A binder for this site on the DUF116 domain-containing protein had to reconcile two kinds of chemistry. Aromatic and aliphatic side chains, which favor burial, lay among lysines and acidic residues, which give up water readily only when offered a polar partner. Every structure and binding effect described here was computed, and none was measured.

Target sequence: MDNKKYTIEKNKKYFEKFAKIPASKKIIFVPQCLRNIKKCKAKELGSYYLCVECGGCKIAKIVKMAKENGFMGLRILKGGSIVKKMVKELNPGAILGVACYFEGTQGIKICEKNKIPVYFYPLSKDGCEDTDVDLDNLTKLIKF

Starting minibinder, 78 residues: GPSDNPEQMIAQLDELDELARRRGLKLTQSELRTIFLANYAKSKGRLDEYRRAKASLSGDRAALREEFAAVMAEIAAQ

Structure prediction before any mutation:
């Protein structure tokens, strides 16, 4: 099964559980490839970064929306395999995962093994090289 | 086609927003969530859950919920 079809099926399976978790127990994961490498001031903490809202890329806007809607926070992950570590450290009630389809598939499998509802939102360009995200649509999910 | 993840969910939210706008209704996020999730429950065959959501809504919002369910059922039949 290709990764896109897999993520669509899993989103249908987990949407309701994800939507019913309070925002205060939800965390957002975004991939490091969304960072503006030249301008990003995010704090590096080993396997992930914390955005400091420097404004150099779209991640700052996502952090602002997460705060305004009462989310636990946002983590910039260096790769999909790091989801396991973040789940163990944060113990979130649910995850809104932004990634390419390959890493998203890996992240969903990890969330399933840990019984954490996940809703996956794909990057607008598949792959991590010079990628992007649709903020207007992502905002609708964050506000939901 | 139209099943790109999560574009279908967003398209359904946009449809609900448009139906509300046509009725001159301003929905709170709580009302939007109630109507959307009620339709989702109905689409899964959970009619008791759907009916309970109606009881929590005012007349105009309950009517919007019924219209939204009808529109979603029409789209699903295509």
């Amino acid at each position: 099964m290709d990764n896109k079809k897999y993520t669509i099926e899993k989103n249908k399976k987990y949407f309701e559980k994800f939507a019913k978790i309070p925002a205060s127990k939800k965390i957002i994961f975004v991939p490091q490839c969304l960072r503006n490498i030249k301008k990003c001031k995010a704090k590096e903490l080993g396997s992930y970064y914390l955005c400091v809202e420097c404004g150099g890329c779209k991640i700052a806007k996502i952090v602002k929306m997460a705060k305004e809607n009462g989310f636990m926070g946002l983590r910039i992950l260096k790769g999909g395999s790091i989801v396991k570590k973040m789940v163990k450290e944060l113990n979130p009630g649910a995850i809104l995962g932004v990634a390419c389809y390959f890493e998203g598939t890996q992240g969903i499998k990890i969330c399933e093994k840990n019984k954490i509802p996940v809703y996956f939102y794909p990057l607008s360009k598949d792959g991590c090289e010079d990628t992007d995200v649709d903020l207007d649509n992502l905002t609708k999910l964050i506000k939901f | 086609g139209p099943s790109d993840n999560p574009e279908q969910m967003i398209a359904q939210l946009d449809e609900l927003d448009e139906l509300a706008r046509r009725r001159g209704l301003k929905l709170t996020q709580s009302e939007l969530r109630t109507i959307f999730l009620a339709n989702y429950a109905k689409s899964k065959g959970r009619l008791d859950e759907y009916r309970r959501a109606k009881a929590s809504l005012s007349g105009d919002r309950a009517a919007l919920r019924e219209e939204f369910a009808a529109v979603m059922a029409e789209i699903a039949a295509q």

Each design was made from, and compared with, the best sequence so far, called the parent sequence. All mutations were in the binder.

The first design combined R33F and R46H. In helix 2, R33 had hydrogen-bonded to the backbone of target A19 and F144, while loop residue R46 formed a salt bridge with target E16. Here the mutations sharply lowered predicted binding. No reliable pose emerged, plausibly because both polar anchors were disturbed together.

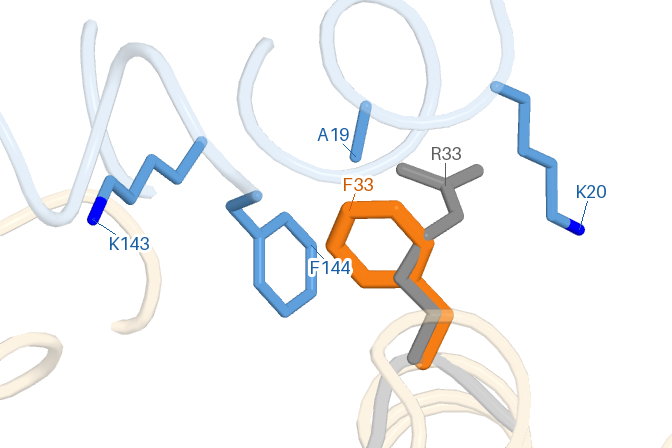
R33F overlaid on the parent pose, with the old side chain gray, the new one orange, and target A19, K20, K143 and F144 blue. Here and below, any dashes link polar atoms that lie close in one sampled model; some don't hold up in repeat predictions, and the text doesn't count them.

E7Y changed a loop residue with no steady partner, and Q29R one that hydrogen-bonded to the backbone of target K143. With these mutations, modelled binding came out far weaker than for the parent sequence. The binder could not be placed with confidence, and the old contacts did not explain why.

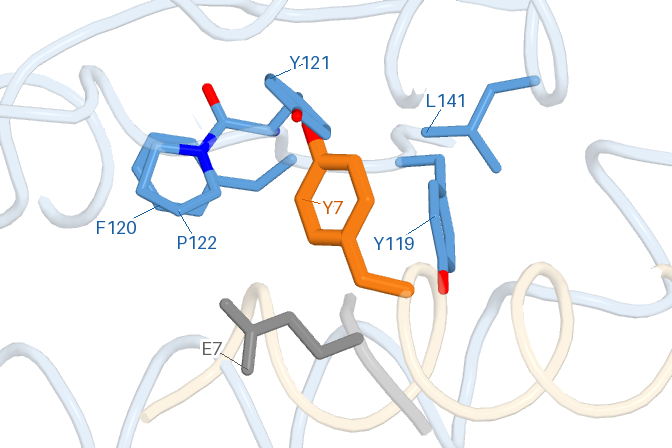
E7Y overlaid on the parent pose, near target Y119, Y121 and P122.

E7Y was next joined by I10P and D17E in helix 1. Of the old residues, only I10 had steady contacts, with target N137 and L141. The predictions suggested that the trio rendered the binder more potent. Y7 lay against target Y121, D134 and N137, P10 kept only N137, and E17 remained free, while binder N5 and P6 lost some packing. The new ring may have outweighed those losses, though its effect was not isolated. All three mutations were carried forward.

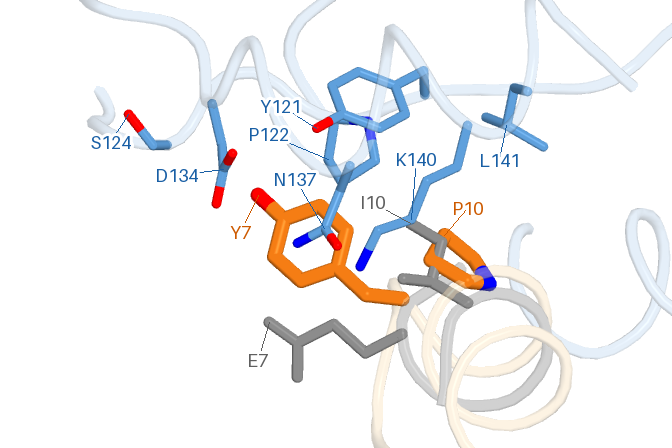
I10P and E7Y beside target Y121, D134, N137 and L141.

Y40V removed a helix 2 ring that rested on target F15. The variant's affinity was estimated to be far lower than that of the parent sequence. No dependable complex formed, suggesting that the short, branched valine could not replace the tyrosine's reach.

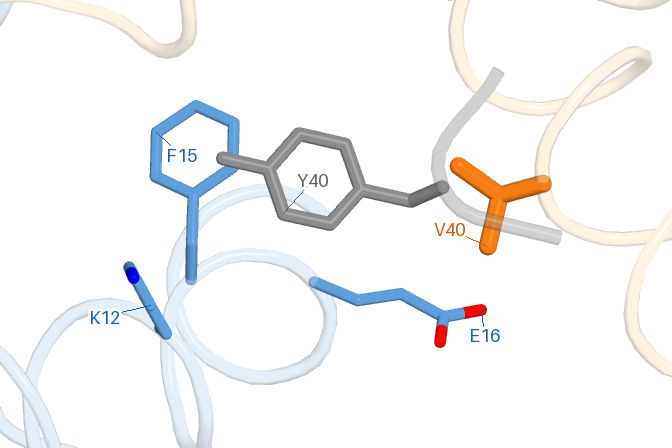
Y40V beside target K12, F15 and E16.

M9F, P10Y and R33L came together. M9 had touched target F15 and L141, P10 target N137, and R33 target A19 and F144. Here the mutations greatly reduced computed binding. The pose was uncertain; crowding by the new rings or loss of the arginine's hydrogen bonds could have been responsible.

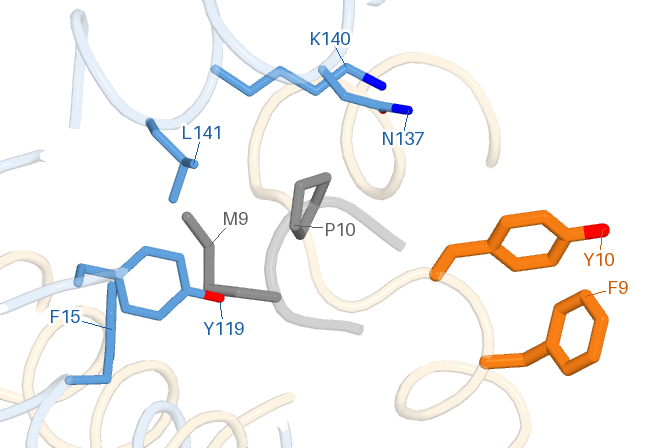
M9F and P10Y overlaid on the parent pose, near target F15, N137 and L141.

Q8D altered a helix 1 residue that grazed target I8 and K12, and L37F a helix 2 residue lying against target F144. With both, predicted binding came out weaker. D8 hydrogen-bonded to target Y119, and F37 extended to target E16, A19 and K20. However, binder Y7 left target Y121 and N137, and binder Y40 left target F15, so the new contacts may have displaced better ones.

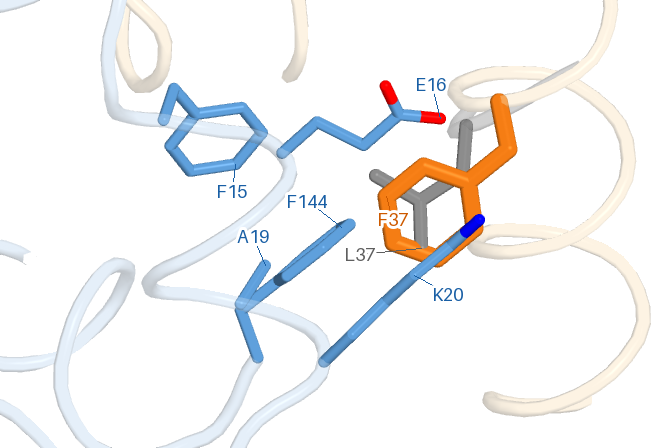
L37F among target E16, A19, K20 and F144.

Q8D was then paired with E49R in helix 3, where E49 had formed a salt bridge with target K20 while close to the like-charged E16. The pair appeared in the model to render the binder less potent. R49 reversed the arrangement, attracting target E16 but approaching K20, and D8 had no steady partner. One repulsion had seemingly been traded for another.

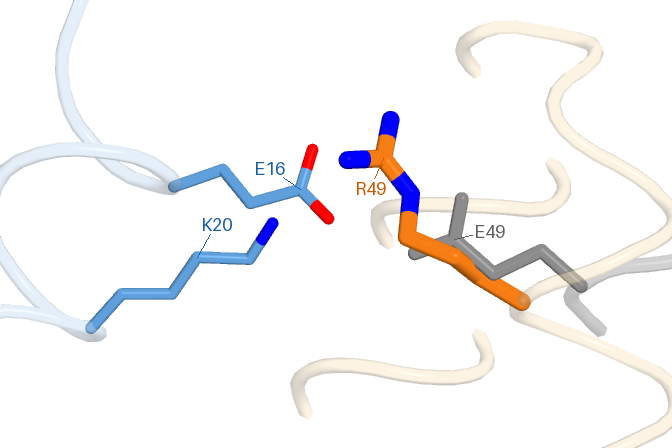
E49R beside target E16 and K20.

Another design combined Q29R and L37F, at positions contacting the target's K143 backbone and F144, respectively. Its affinity was estimated to be lower than the parent's. R29 kept the hydrogen bond and F37 again spread toward target E16, A19 and K20, but the binder shifted, parting its D14 from target K140 and its M9 from target L141. The bulkier ring may have unsettled helix 1.

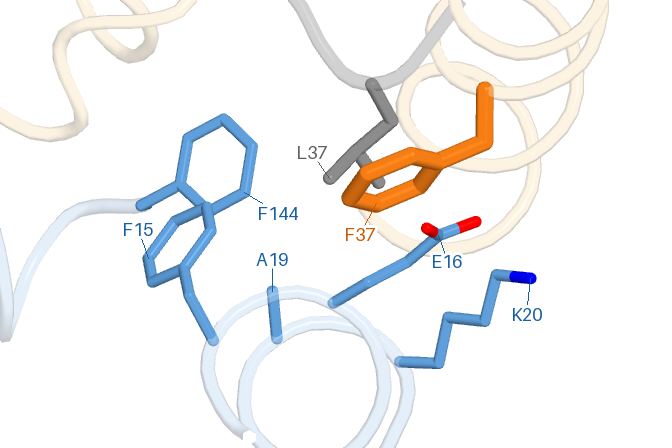
L37F with target F15, E16, A19, K20 and F144.

Q29R, at the helix 2 contact with target K143, was also combined with R65L, at a helix 4 position with no steady target contact. Here the mutations greatly raised predicted binding. R29 hydrogen-bonded to the backbone of both K143 and F144, while L65 stayed off the target. Arginine's several donors probably suited the oxygens at the target's C-terminus, but earlier Q29R designs had fared poorly, so context or an indirect effect of L65 may have mattered. Both mutations entered the parent sequence.

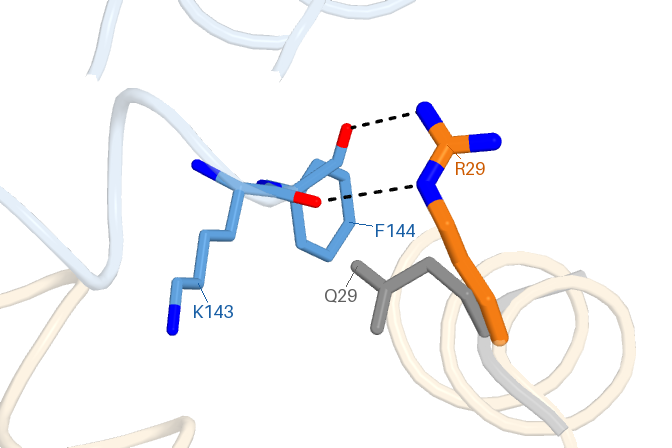
Q29R beside target K143 and F144.

Q8L and R33V replaced, respectively, a glancing contact with target I8 and K12 and the hydrogen bonds to target A19 and F144. With these mutations, computed binding came out far weaker. V33 scarcely reached its partners, and the binder moved, bringing L8 onto target Y121, N137 and L141. Losing the arginine may have let the binder slide.

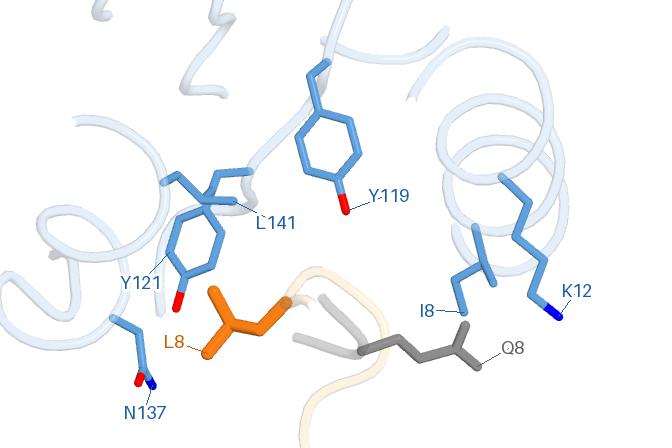
Q8L with target I8, K12, Y121, N137 and L141.

Y7I and P10T changed residues that had covered target Y121, P122, N137 and K140 between them. The calculations suggested that they rendered the binder much less potent. T10 gained a hydrogen bond to target N137, but I7 only brushed that residue and the pose shifted. The added bond apparently could not repay the lost aromatic packing.

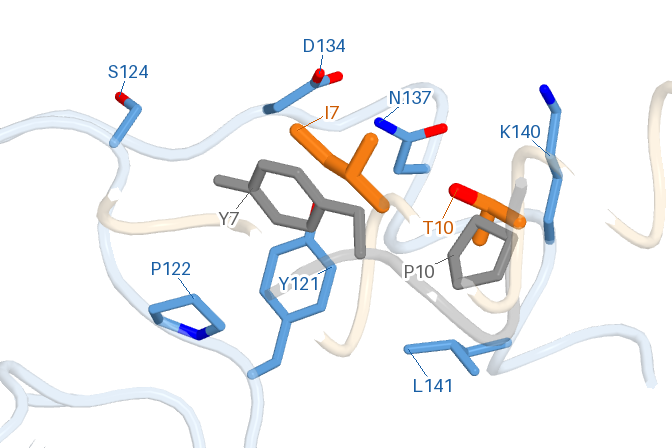
Y7I and P10T near target Y121, P122, N137 and K140.

D4P altered a loop residue that skimmed target K4 and I8, and L13D a helix 1 residue resting on target F144. The variant's affinity was estimated to be far below the parent's. No trustworthy pose was found, perhaps because a carboxylate is costly to bury against a phenyl ring.

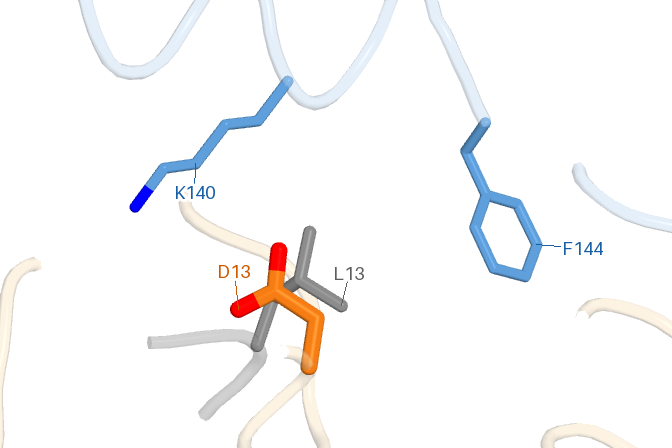
L13D beside target K140 and F144.

Q8W, made alone, replaced the glutamine that lightly touched target I8 and K12. Here the mutation raised predicted binding. W8 lay across target N11, K12 and F15, and binder P6 gained contact with target I8. The broad indole probably covered helix surface that glutamine had left open. W8 was retained.

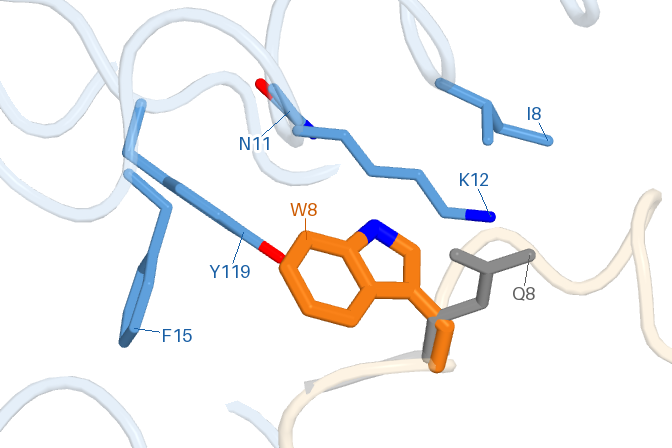
Q8W among target I8, N11, K12 and F15.

P6V, P10D and F36Y were introduced together. P6 had contacted target K4, I8 and P122, P10 target N137 and K140, and F36 target F15 and F144. With all three, modelled binding came out much weaker. D10 and Y36 kept the same partners, but V6 moved onto target Y121, which binder Y7 lost. Removing the prolines may have loosened this segment, although a cost from the added hydroxyl could not be excluded.

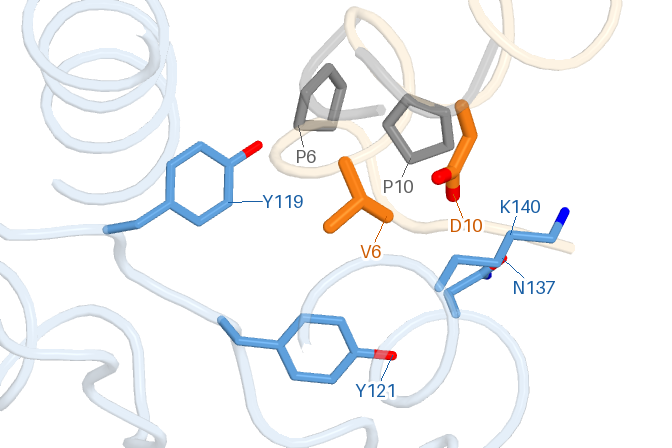
P6V and P10D near target Y121, N137 and K140, with the parent overlaid on the new pose.

Y7E removed the ring lying on target Y121 and N137, while P10I changed the contact with target N137 and K140. The pair was predicted to render the binder far less potent. In a shifted pose, E7 merely grazed target Y119, and I10 met target F15, K140 and L141. This again suggested that Y7 and P10 together helped position the binder.

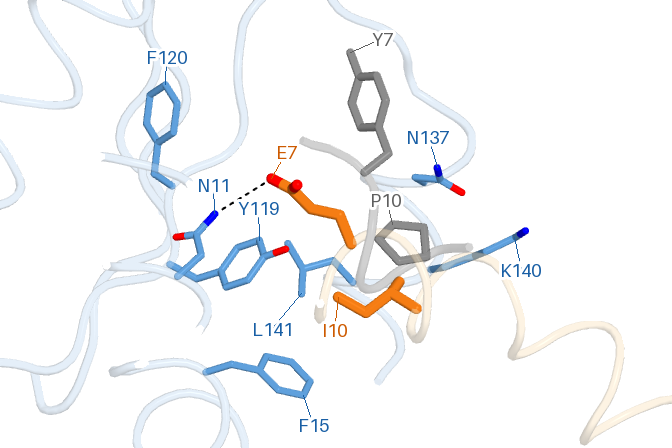
P10I and Y7E with target F15, Y119, K140 and L141.

N5L changed a loop residue in faint contact with target I8, and D14Y removed the helix 1 salt bridge to target K140. This variant's affinity was estimated to be far lower than the parent's. L5 remained peripheral, Y14 found no steady partner, and binder P6 lost target K4 and I8. Binder E17 took over the salt bridge, so lost packing may have mattered more than charge.

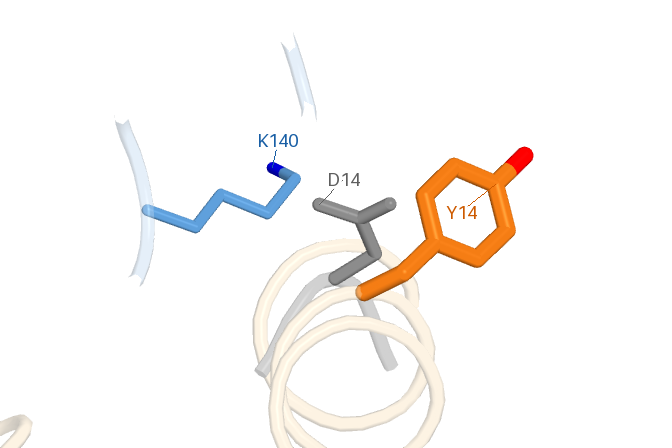
D14Y beside target K140.

D14K reversed the charge facing target K140, and R29H replaced the donor to the backbone of target K143 and F144. Here the mutations kept predicted binding about steady. K14 paired with target D136, hydrogen-bonded to N137 and still lay against K140, which binder E17 now bridged. H29 preserved the backbone bonds. Alternative polar partners apparently compensated, and the parent sequence was kept.

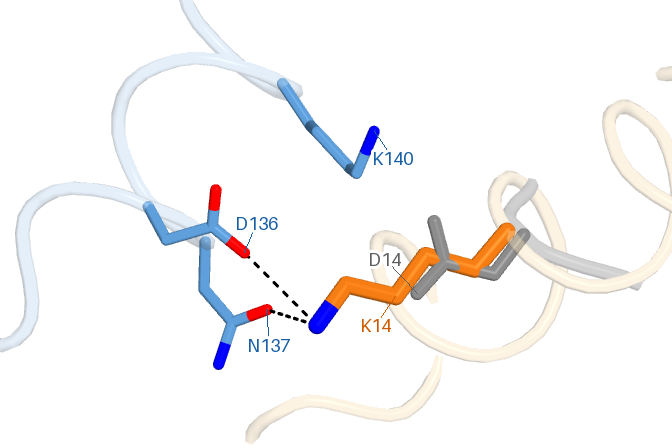
D14K near target D136, N137 and K140.

L37Y enlarged a side chain that sat against target F15 and F144. With this mutation, computed binding came out about equal to the parent's. Y37 additionally reached target E16, A19 and K20, but binder R29 lost its bond to target K143. Gain and loss may have cancelled, and L37 stayed.

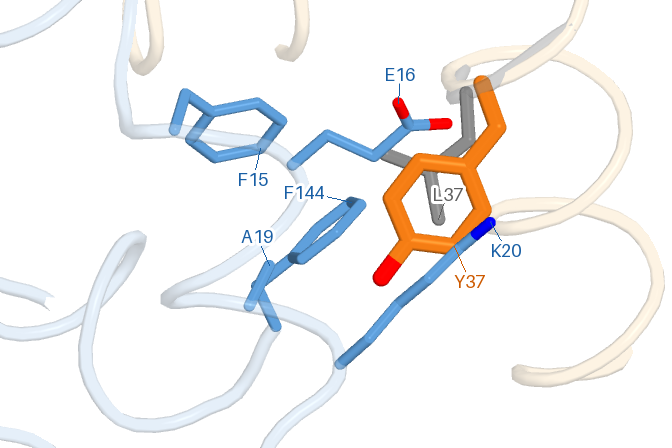
L37Y among target F15, E16, A19, K20 and F144.

P6A, L37V and Y40V each reduced a side chain. P6 had touched target K4, I8 and P122, L37 target F15 and F144, and Y40 target E16 and the K12 backbone. The model suggested that they rendered the binder less potent. A6 and V37 made only marginal contacts, and V40 kept target E16 without the hydrogen bond. The smaller residues probably left the interface underfilled.

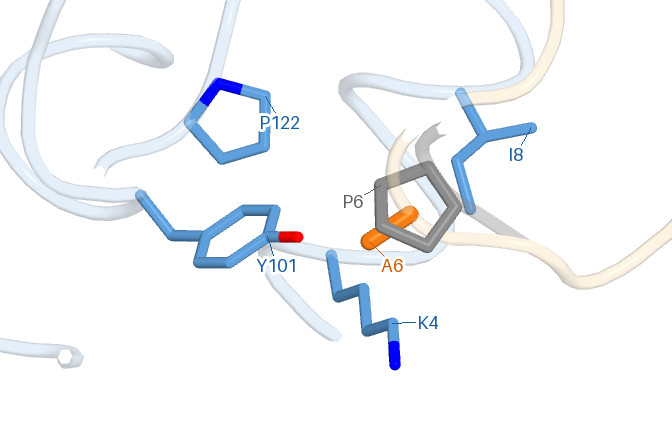
P6A near target K4, I8, Y101 and P122.

The best design overall carried E7Y, Q8W, I10P, D17E, Q29R and R65L, and was predicted to bind far better than the starting sequence, through a confidently modelled interface.

Final sequence: GPSDNPYWMPAQLDELEELARRRGLKLTRSELRTIFLANYAKSKGRLDEYRRAKASLSGDRAALLEEFAAVMAEIAAQ

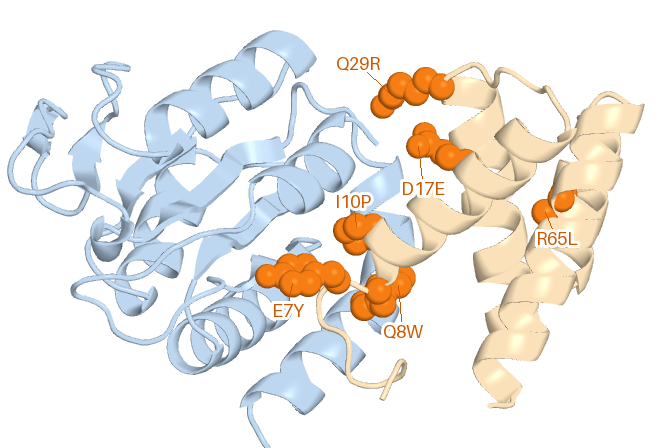
The final complex, with the target pale blue, the binder pale orange, and side chains that differ from the start as orange spheres.

The predictions favored a nonpolar center, with binder M9, L13, F36 and L37 gathered around target F15 and F144. Beside it they favored aromatic residues at binder positions 7 and 8, tyrosine on target Y121 and N137 and tryptophan on target N11, K12 and F15, flanked by the binder's prolines 6 and 10. Polar groups held the rim: binder R29 and R33 bonded to the target's C-terminal backbone, Y40 to the backbone of target K12, and D14 and R46 paired with target K140 and E16.

Lysine at binder position 14 with histidine at 29 was tolerated in the models, as was tyrosine at 37, though larger rings there brought no gain. The predictions disfavored designs that replaced R33 or the Y7 and P10 pair, shortened Y40, or put a charge at position 13. Of these, only the cost of Y40V was seen in isolation.